# Side-chain recognition between a minibinder and a Marinomonas response regulator receiver protein

The target was a response regulator receiver protein from Marinomonas, possibly a single domain of it. Its binding site lay on helices that presented aliphatic side chains alongside polar and charged ones.

Target sequence: MRSKPIAHVVEEFFQATTQKKSTINDVLKHYVEKYGENNSIELKKARHAIYLKIHRLVKSGVLVVASKSGKSTHYAKAKILEENKKQKNIPTTVVMSEKEMLFKRKAELEYELELCIAEAQGYEEMKSILPTQLNLLISKKSEAKKRAITLNGLLTSTQTILHALS

Starting minibinder, 86 residues: MTSAERGVRIAERLRREEPERYRRALEAAQRELREAGFEASIDELEPALLRAIRSSDGPYAEFIGEVDLFNPKLLATLLRDAIESQ

The predicted pose of the binder on its target:
């Protein structure tokens, strides 16, 4: 009953925020303020789910990676970055080089691959908690591993072309 | 020829023709396993690789055979599963 869709929370945050760029922790703070969650295990799960949703929004073009400083990644709405660009320069569409597009694709595939590996590990860990669901957990882990292998192939092709262009 | 047989042939060709790349891939997976608290020698990982290939569904066996193109953490996961499934 307390599991609100994380997708809704992430979308609400970026629709409402006035910040030019935000981190996963900013979104998590919004979640905690809205739902009062203090359990450290549930906060770790929420943080991971927020990360997953932000990554999908970057993949779809709704968010962009605005900056990366040390271990912190900052995300912004694509609309905000385009508006800031117009204020500084003659209005143009954002044009990315082929190499920049491939670096973005590589980053997206890397995030998706790491998520699939973590999902597979999650099902493995649940085997000790849910012994009556062993067949389901085996099946779900297998599905996650298959997706990971596919993502690895896509990442390999992207890396190969990036290497050829360098 | 089955997908598993093709995957094994790919891995064995890599071992034969590019032994340094083959060994580096297994060593990268070994390092990932060690960081997760799982010790396995290269001698244990090699038969585990063949088992992982043979136990995989259809087209994925060939991709696993391309072991030097694999993300080390993913390869480590597949090899540990193969060792623990015995």
């Amino acid at each position: 009953m307390r599991s609100k869709p994380i997708a809704h929370v992430v979308e609400e945050f970026f629709q409402a925020t006035t910040q030019k760029k935000s981190t996963i922790n900013d979104v998590l703070k919004h979640y905690v303020e809205k739902y009062g969650e203090n359990n450290s295990i549930e906060l770790k799960k929420a943080r991971h789910a927020i990360y997953l949703k932000i990554h999908r929004l970057v993949k779809s073009g709704v968010l962009v990676v605005a900056s990366k400083s040390g271990k912190s990644t900052h995300y912004a709405k694509a609309k905000i970055l385009e508006e800031n660009k117009k204020q500084k320069n003659i209005p143009t569409t954002v044009v990315m080089s082929e190499k920049e597009m491939l670096f973005k694709r590589k980053a997206e595939l890397e995030y998706e691959l790491e998520l699939c590996i973590a999902e597979a590990q999650g099902y493995e860990e649940m085997k000790s908690i849910l012994p009556t669901q062993l067949n389901l957990l085996i099946s779900k882990k297998s599905e996650a591993k298959k997706r990971a292998i596919t993502l690895n192939g896509l990442l390999t092709s992207t890396q190969t072309i990036l290497h050829a262009l360098s | 020829m089955t997908s598993a047989e093709r995957g094994v042939r790919i891995a064995e060709r890599l071992r034969r023709e590019e032994p340094e790349r083959y060994r580096r891939a297994l060593e990268a997976a070994q390092r990932e396993l060690r960081e997760a608290g799982f010790e396995a020698s290269i001698d244990e990982l090699e038969p585990a690789l063949l088992r992982a290939i043979r136990s995989s569904d259809g087209p994925y066996a060939e991709f696993i055979g391309e072991v030097d193109l694999f993300n080390p953490k993913l390869l480590a996961t597949l090899l540990r599963d193969a060792i623990e499934s015995q």

In the starting complex, the binder's fourth helix lay against target Ile149, and the loop after it made backbone hydrogen bonds to target Asn152 and Thr156. The fifth helix covered target Ile117 and Ala148 and formed salt bridges with Glu114, Lys141 and Lys145. All structures and outcomes described here were predicted by computer, and none was checked by experiment.

Each round made one or two replacements in the current lead, initially the starting design, and was judged against it.

## The fifth helix and its neighbours

Round 1 combined Lys73Ile with Leu74Lys, and the variant scored below the starting design. Binder Lys73 had formed a salt bridge with target Glu114, while Leu74 had nestled among target Ile117, Ala148, Ile149 and Asn152. The variant could not be placed reliably on the target. Putting a charge into mostly nonpolar surroundings was a plausible cost, although the loss of the lysine at 73 could also have contributed.

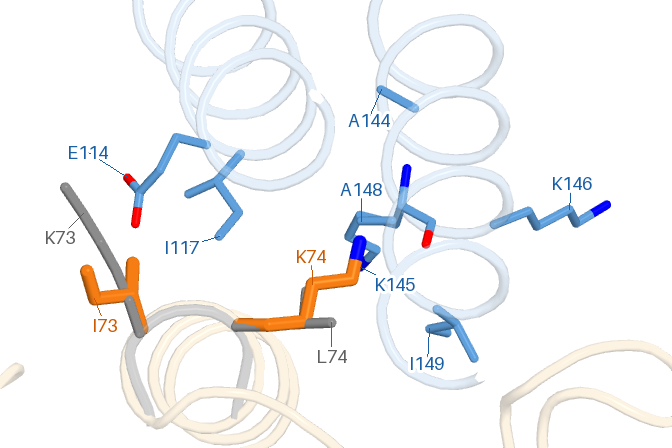
Lys73Ile and Leu74Lys are laid onto the earlier pose near target Glu114, Ile117, Ala148 and Ile149, with old side chains gray, new ones orange and target residues blue. Dashes in these pictures mark polar contacts in a single prediction; some don't hold up in repeat predictions, and the text doesn't count them.

In round 2, Tyr60Gly and Lys73Arg left predicted affinity about the same, and neither was kept. Tyr60, on the binder's fourth helix, had rested on target Lys146 and Ile149, whereas glycine only grazed Ile149. Arginine preserved the salt bridge to target Glu114 and lay against both that residue and Ile117. Binder Leu69 lost its backbone hydrogen bond to target Asn152. Either these changes mattered little or their effects cancelled.

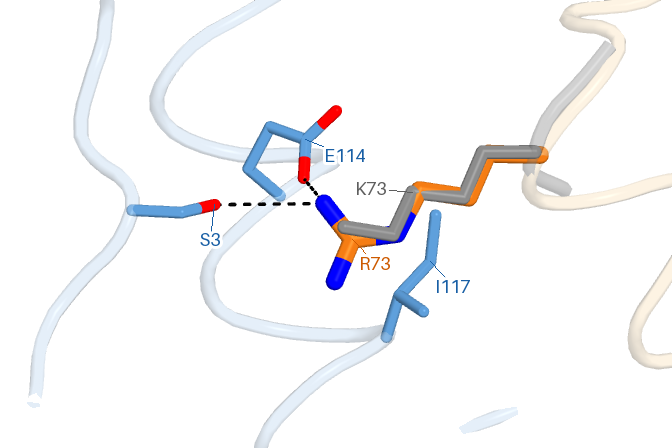
Lys73Arg is shown near target Glu114 and Ile117, with the old binder laid onto the new pose.

Round 3 paired Asn71Thr with Leu74Ile and was predicted to bind worse. Asn71, in the binder's loop, had touched target Leu113 and made a backbone hydrogen bond to Asn152. No dependable pose emerged for the variant. Both new side chains branch next to the backbone, which may have suited the loop and the adjoining helix poorly.

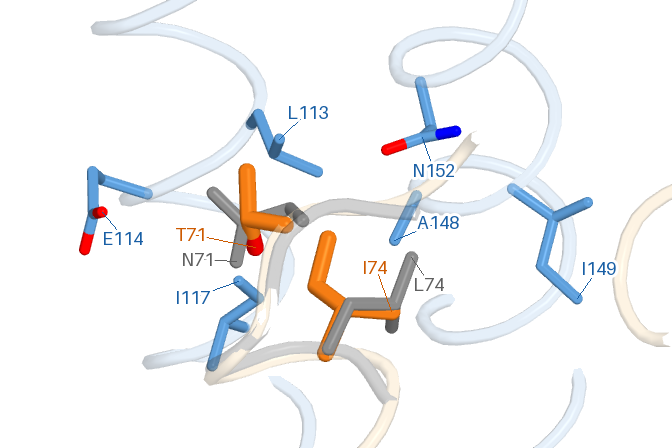
Asn71Thr and Leu74Ile are overlaid on the earlier pose beside target Leu113, Ile117, Ala148 and Asn152.

The replacements of round 4, Leu74Gln and Leu78Gln, were together expected to hurt. Leu78 had leaned on target Lys145, one helical turn beyond the binder's Leu74. Trading both leucines for amides probably made this face too polar for the surface it covered, but the modelled complex was too uncertain to show new contacts. The starting design remained the current lead.

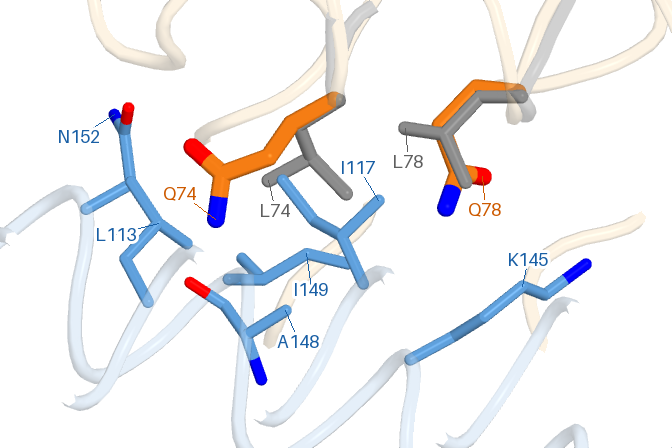
Leu74Gln and Leu78Gln are superimposed on the earlier pose near target Ile117, Lys145, Ala148 and Ile149.

## The surfaces around target Ile149 and Ile117

Round 5 made the single replacement Phe63Gln, which scored far above the starting design and became the current lead. On the binder's fourth helix, the phenylalanine ring had lain against target Ile149. Glutamine instead formed a hydrogen bond to the backbone of target Gly153. Glycine leaves its backbone accessible, so a slender polar side chain may have suited this spot better than a bulky ring. However, binder Ile64 lost contact with target Ile149, and binder Leu69 lost its backbone bonds to target Asn152 and Thr156, so the contacts did not account for the size of the gain.

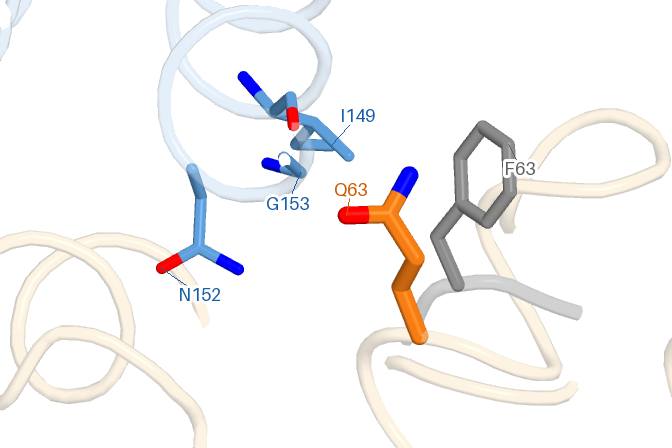
Phe63Gln is shown with target Ile149, Asn152 and Gly153.

With Asp57Leu and Thr77Phe in round 6, predicted affinity was higher, and both were carried forward. Thr77, on the binder's fifth helix, had scarcely reached target Ile117, but phenylalanine spread across Ile117, Ala120, Gln121 and Lys145. Binder Leu74 also gained contact with target Leu113. Leucine at loop position 57 gave up a salt bridge to target Lys146 and found no lasting partner, and binder Gln63 lost its bond to target Gly153. The aromatic packing probably outweighed these losses, though it was not tested alone.

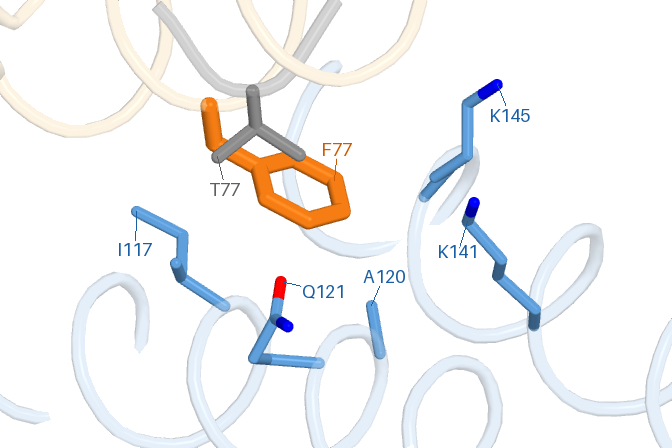
Thr77Phe appears among target Ile117, Ala120, Gln121, Lys141 and Lys145.

Round 7 introduced Leu74Met and Asp81Glu, and the variant was predicted to bind far worse. Methionine still met target Leu113, Ile117 and Ala148 but no longer Asn152, and binder Phe77 lost contact with target Gln121. Further along the fifth helix, glutamate retained the aspartate's salt bridges to target Lys141 and Lys145. Methionine was therefore the likelier cause, perhaps because its flexible, unbranched chain filled the space less snugly than leucine.

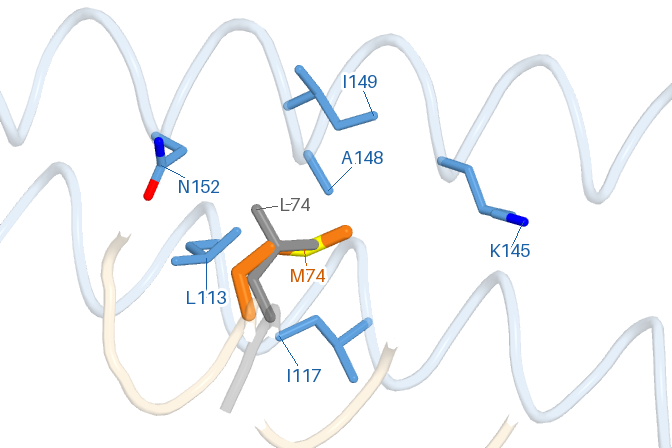
Leu74Met is shown against target Leu113, Ile117, Ala148, Ile149 and Asn152.

Asn71Ser and Phe77Trp, in round 8, scored far below the current lead. Serine kept the backbone hydrogen bond to target Asn152 but fell short of Leu113. Tryptophan still covered target Ile117, Ala120 and Lys145, while exchanging Gln121 for Lys141. The shorter loop residue, the bulkier ring or both could have been responsible.

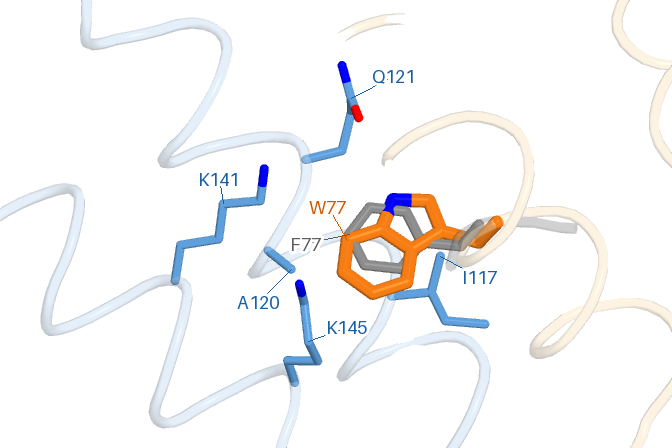
Phe77Trp is drawn with target Ile117, Ala120, Gln121, Lys141 and Lys145.

## The loops and the supporting helices

Round 9 joined Leu50Asp to Asn71Ser, and predicted affinity was far lower. Serine again lost the contact with target Leu113. Position 50, on the binder's third helix, had no persistent contact with the target as either residue, though a charge there might have disturbed the binder's own fold. Two large losses now shared Ser71, which cast suspicion on it without isolating its effect.

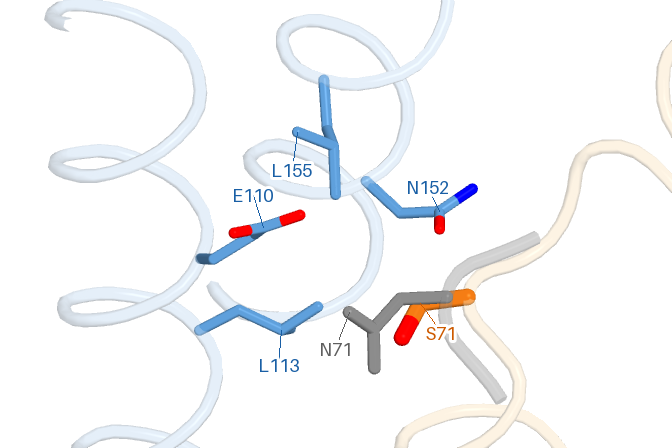
Asn71Ser is shown near target Glu110, Leu113, Asn152 and Leu155.

In round 10, the combination of Leu57Asp and Phe70Met was expected to help, and it became the current lead. The restored aspartate lay against target Lys146 and recovered its salt bridge. In the loop before the fifth helix, binder Phe70 had rested on target Asn152, which methionine only brushed. The charge pair offered the simplest explanation, although methionine's own contribution remained unknown.

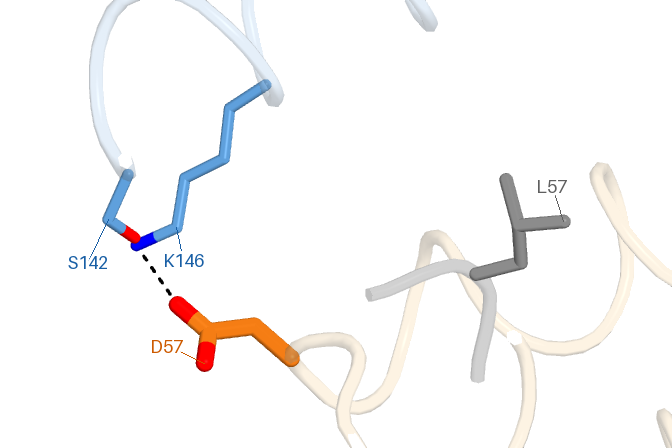
Leu57Asp is shown beside target Ser142 and Lys146, with the old binder laid onto the new pose.

Round 11 tried Met70Phe with Asn71Lys and scored far below the current lead. Phenylalanine met target Ile149 and Asn152. Lysine kept the backbone bond to target Asn152, lay along Leu113 and Leu155, and formed a salt bridge with Glu110, while binder Lys73 gained one with target Glu114. Against these additions, binder Leu74 lost contact with target Leu113 and Ile149, and binder Glu84 approached the like charge of target Glu124. New salt bridges at the rim apparently could not make up for poorer central packing.

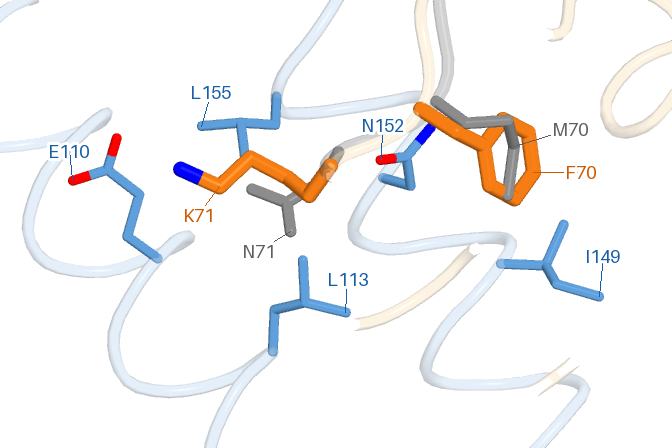
Met70Phe and Asn71Lys appear with target Glu110, Leu113, Ile149, Asn152 and Leu155.

Met70Asp, alone in round 12, was predicted to bind far worse. The aspartate touched target Gln159 rather than Asn152. Binder Gln63 and Ile64, both lying against target Ile149 in the current lead, lost that contact. Binder Leu69 lost its backbone bond to target Asn152, and binder Glu84 again neared target Glu124. A short, charged side chain at this loop position seemed to unsettle the neighbouring helix as well.

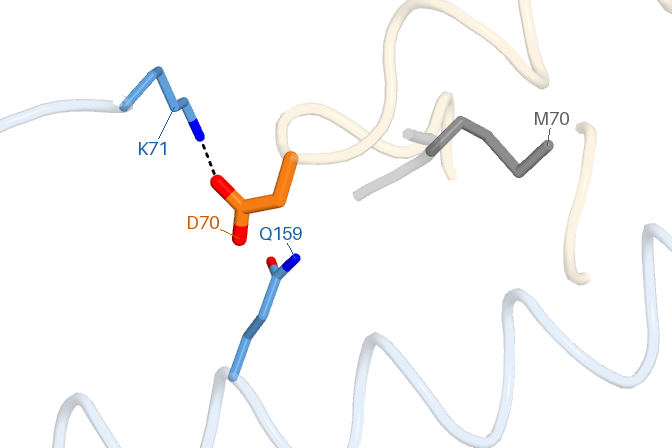
Met70Asp is shown with target Lys71 and Gln159, with the old binder superimposed on the new pose.

Round 13 brought Ser3Ala and Glu27Arg, which scored about level with the current lead and were not retained. These positions lay on the binder's first and second helices and made no sustained contact with the target before or after, consistent with the lack of change even when a charge was reversed.

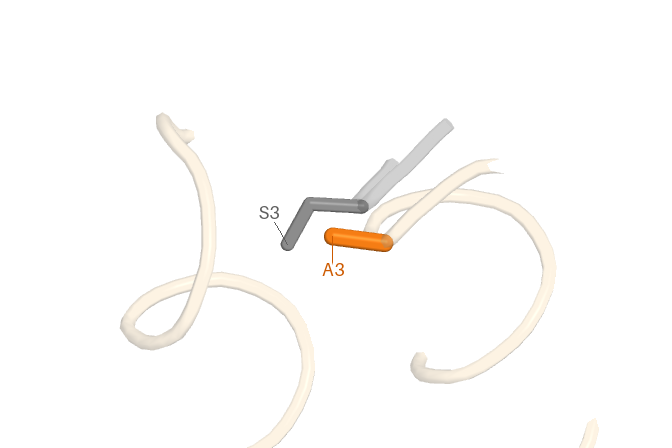
Ser3Ala is shown with no target residue close enough to be drawn.

## The fourth and fifth helices and their flanking loops

Ser56Leu and Ile64Val, in round 14, scored above the current lead and were both adopted. Serine in the binder's loop had made no stable contact, whereas leucine reached target Ile149. On the fourth helix, valine maintained isoleucine's contact with that same residue despite being one carbon smaller. Fuller nonpolar cover of Ile149 was a reasonable explanation, though the two replacements were not separated.

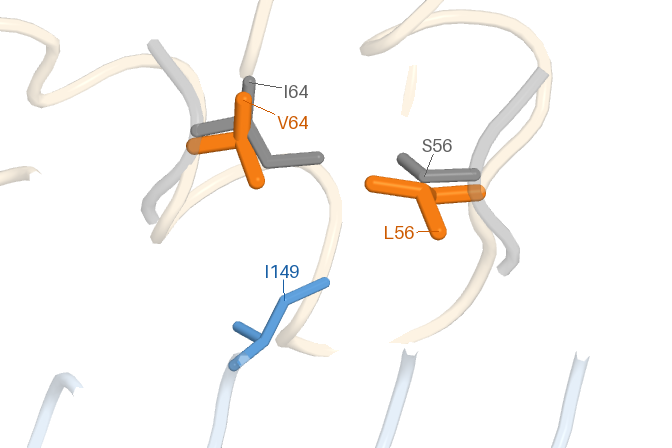
Ser56Leu and Ile64Val are shown with target Ile149.

After Val64Thr and Asp81Glu in round 15, predicted affinity was essentially unchanged, so the current lead stood. Threonine, shaped like valine but more polar, made only glancing contact with target Ile149. Glutamate kept the salt bridges to target Lys141 and Lys145 and also packed against both. A small loss and gain may have cancelled, but the apparent tolerance of glutamate strengthened the case against Met74 in round 7.

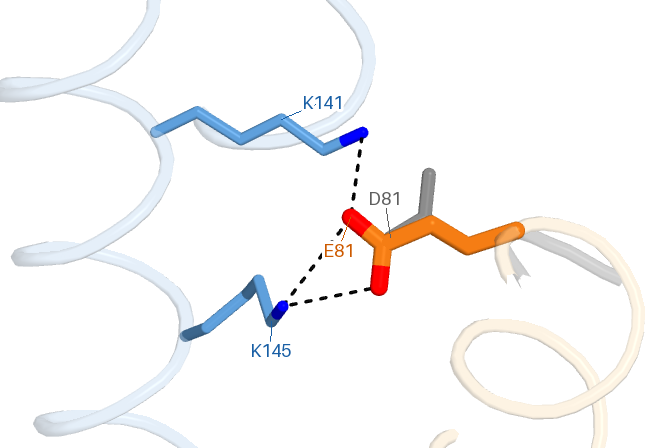
Asp81Glu is drawn beside target Lys141 and Lys145.

Round 16 combined Lys73Met and Leu74Ile, a pair expected to hurt greatly. Binder Lys73 had lain against target Glu114, and binder Leu74 had contacted target Leu113, Ile117, Ala148, Ile149 and Asn152. As in round 3, a variant carrying Ile74 yielded no trustworthy pose. This suggested that shape mattered at 74 as well as hydrophobicity, although the removal of the neighbouring positive charge may have shared the blame.

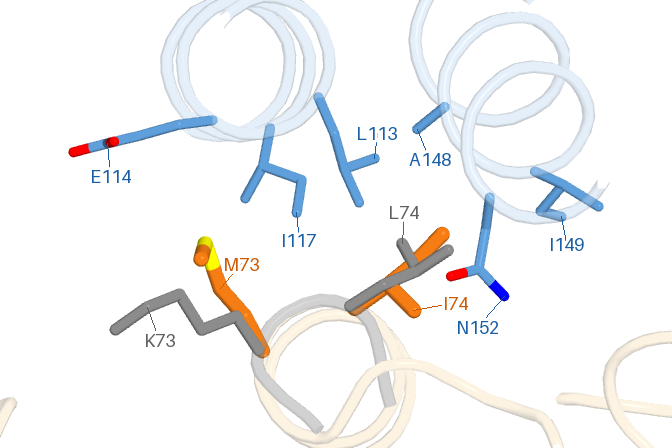
Lys73Met and Leu74Ile appear near target Leu113, Glu114, Ile117, Ala148, Ile149 and Asn152.

In round 17, Val67His gave a far lower predicted affinity. The binder's loop valine had no regular contact with the target, while histidine lay against target Asn152 and Thr156 and made a backbone hydrogen bond to Asn152. Binder Asp68 and Asn71 also gained hydrogen bonds to that asparagine. Yet binder Tyr60, Gln63 and Val64 all lost their packing on target Ile149. The loop seemed to have acquired polar contacts at the expense of more valuable nonpolar ones.

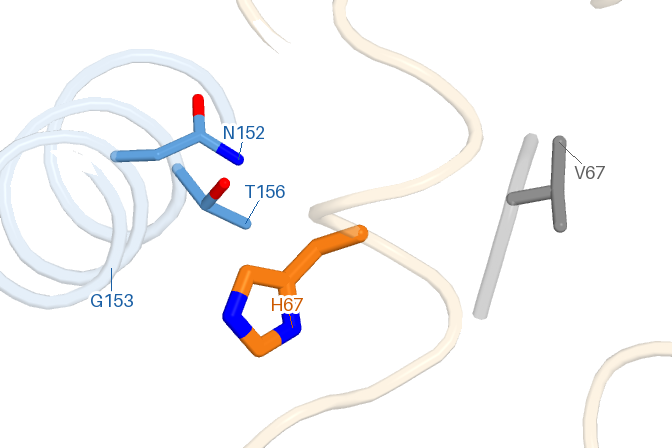
Val67His is shown near target Asn152, Gly153 and Thr156, with the old binder laid onto the new pose.

## The whole interface

The best design was the one from round 14, which scored far above the start. It carried Ser56Leu, Phe63Gln, Ile64Val, Phe70Met and Thr77Phe, and its interface was modelled with confidence.

Final sequence: MTSAERGVRIAERLRREEPERYRRALEAAQRELREAGFEASIDELEPALLRAIRSLDGPYAEQVGEVDLMNPKLLAFLLRDAIESQ

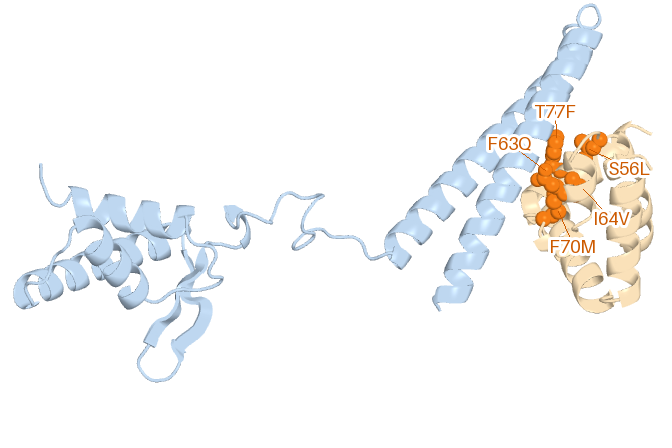
The final complex is shown with the target pale blue, the binder pale orange and the side chains that differ from the start as orange spheres.

The predictions favored a binder that covered two adjoining nonpolar patches. Around target Leu113, Ile117 and Ala148, they favored leucine at binder position 74, with phenylalanine at 77 extending toward target Ala120 and Gln121. Every variant that replaced Leu74 or Asn71 scored lower, although each carried a second replacement. Around target Ile149, the preferred set was binder Leu56, Tyr60, Gln63 and Val64. Glutamine in place of phenylalanine at 63 was the clearest single gain, even though it finally rested on Ile149 without its earlier hydrogen bond. Positions 60 and 64 appeared more tolerant.

At the edges, the predictions favored aspartate at binder position 57 opposite target Lys146, an acidic residue at 81 opposite target Lys141 and Lys145, and asparagine at 71 in a loop whose backbone bonded to target Asn152 and Thr156. They disfavored polar or differently shaped side chains at binder position 74, aspartate at 70 and histidine at 67. Variants that added salt bridges or hydrogen bonds could still score far lower when they also loosened the packing on target Leu113 or Ile149.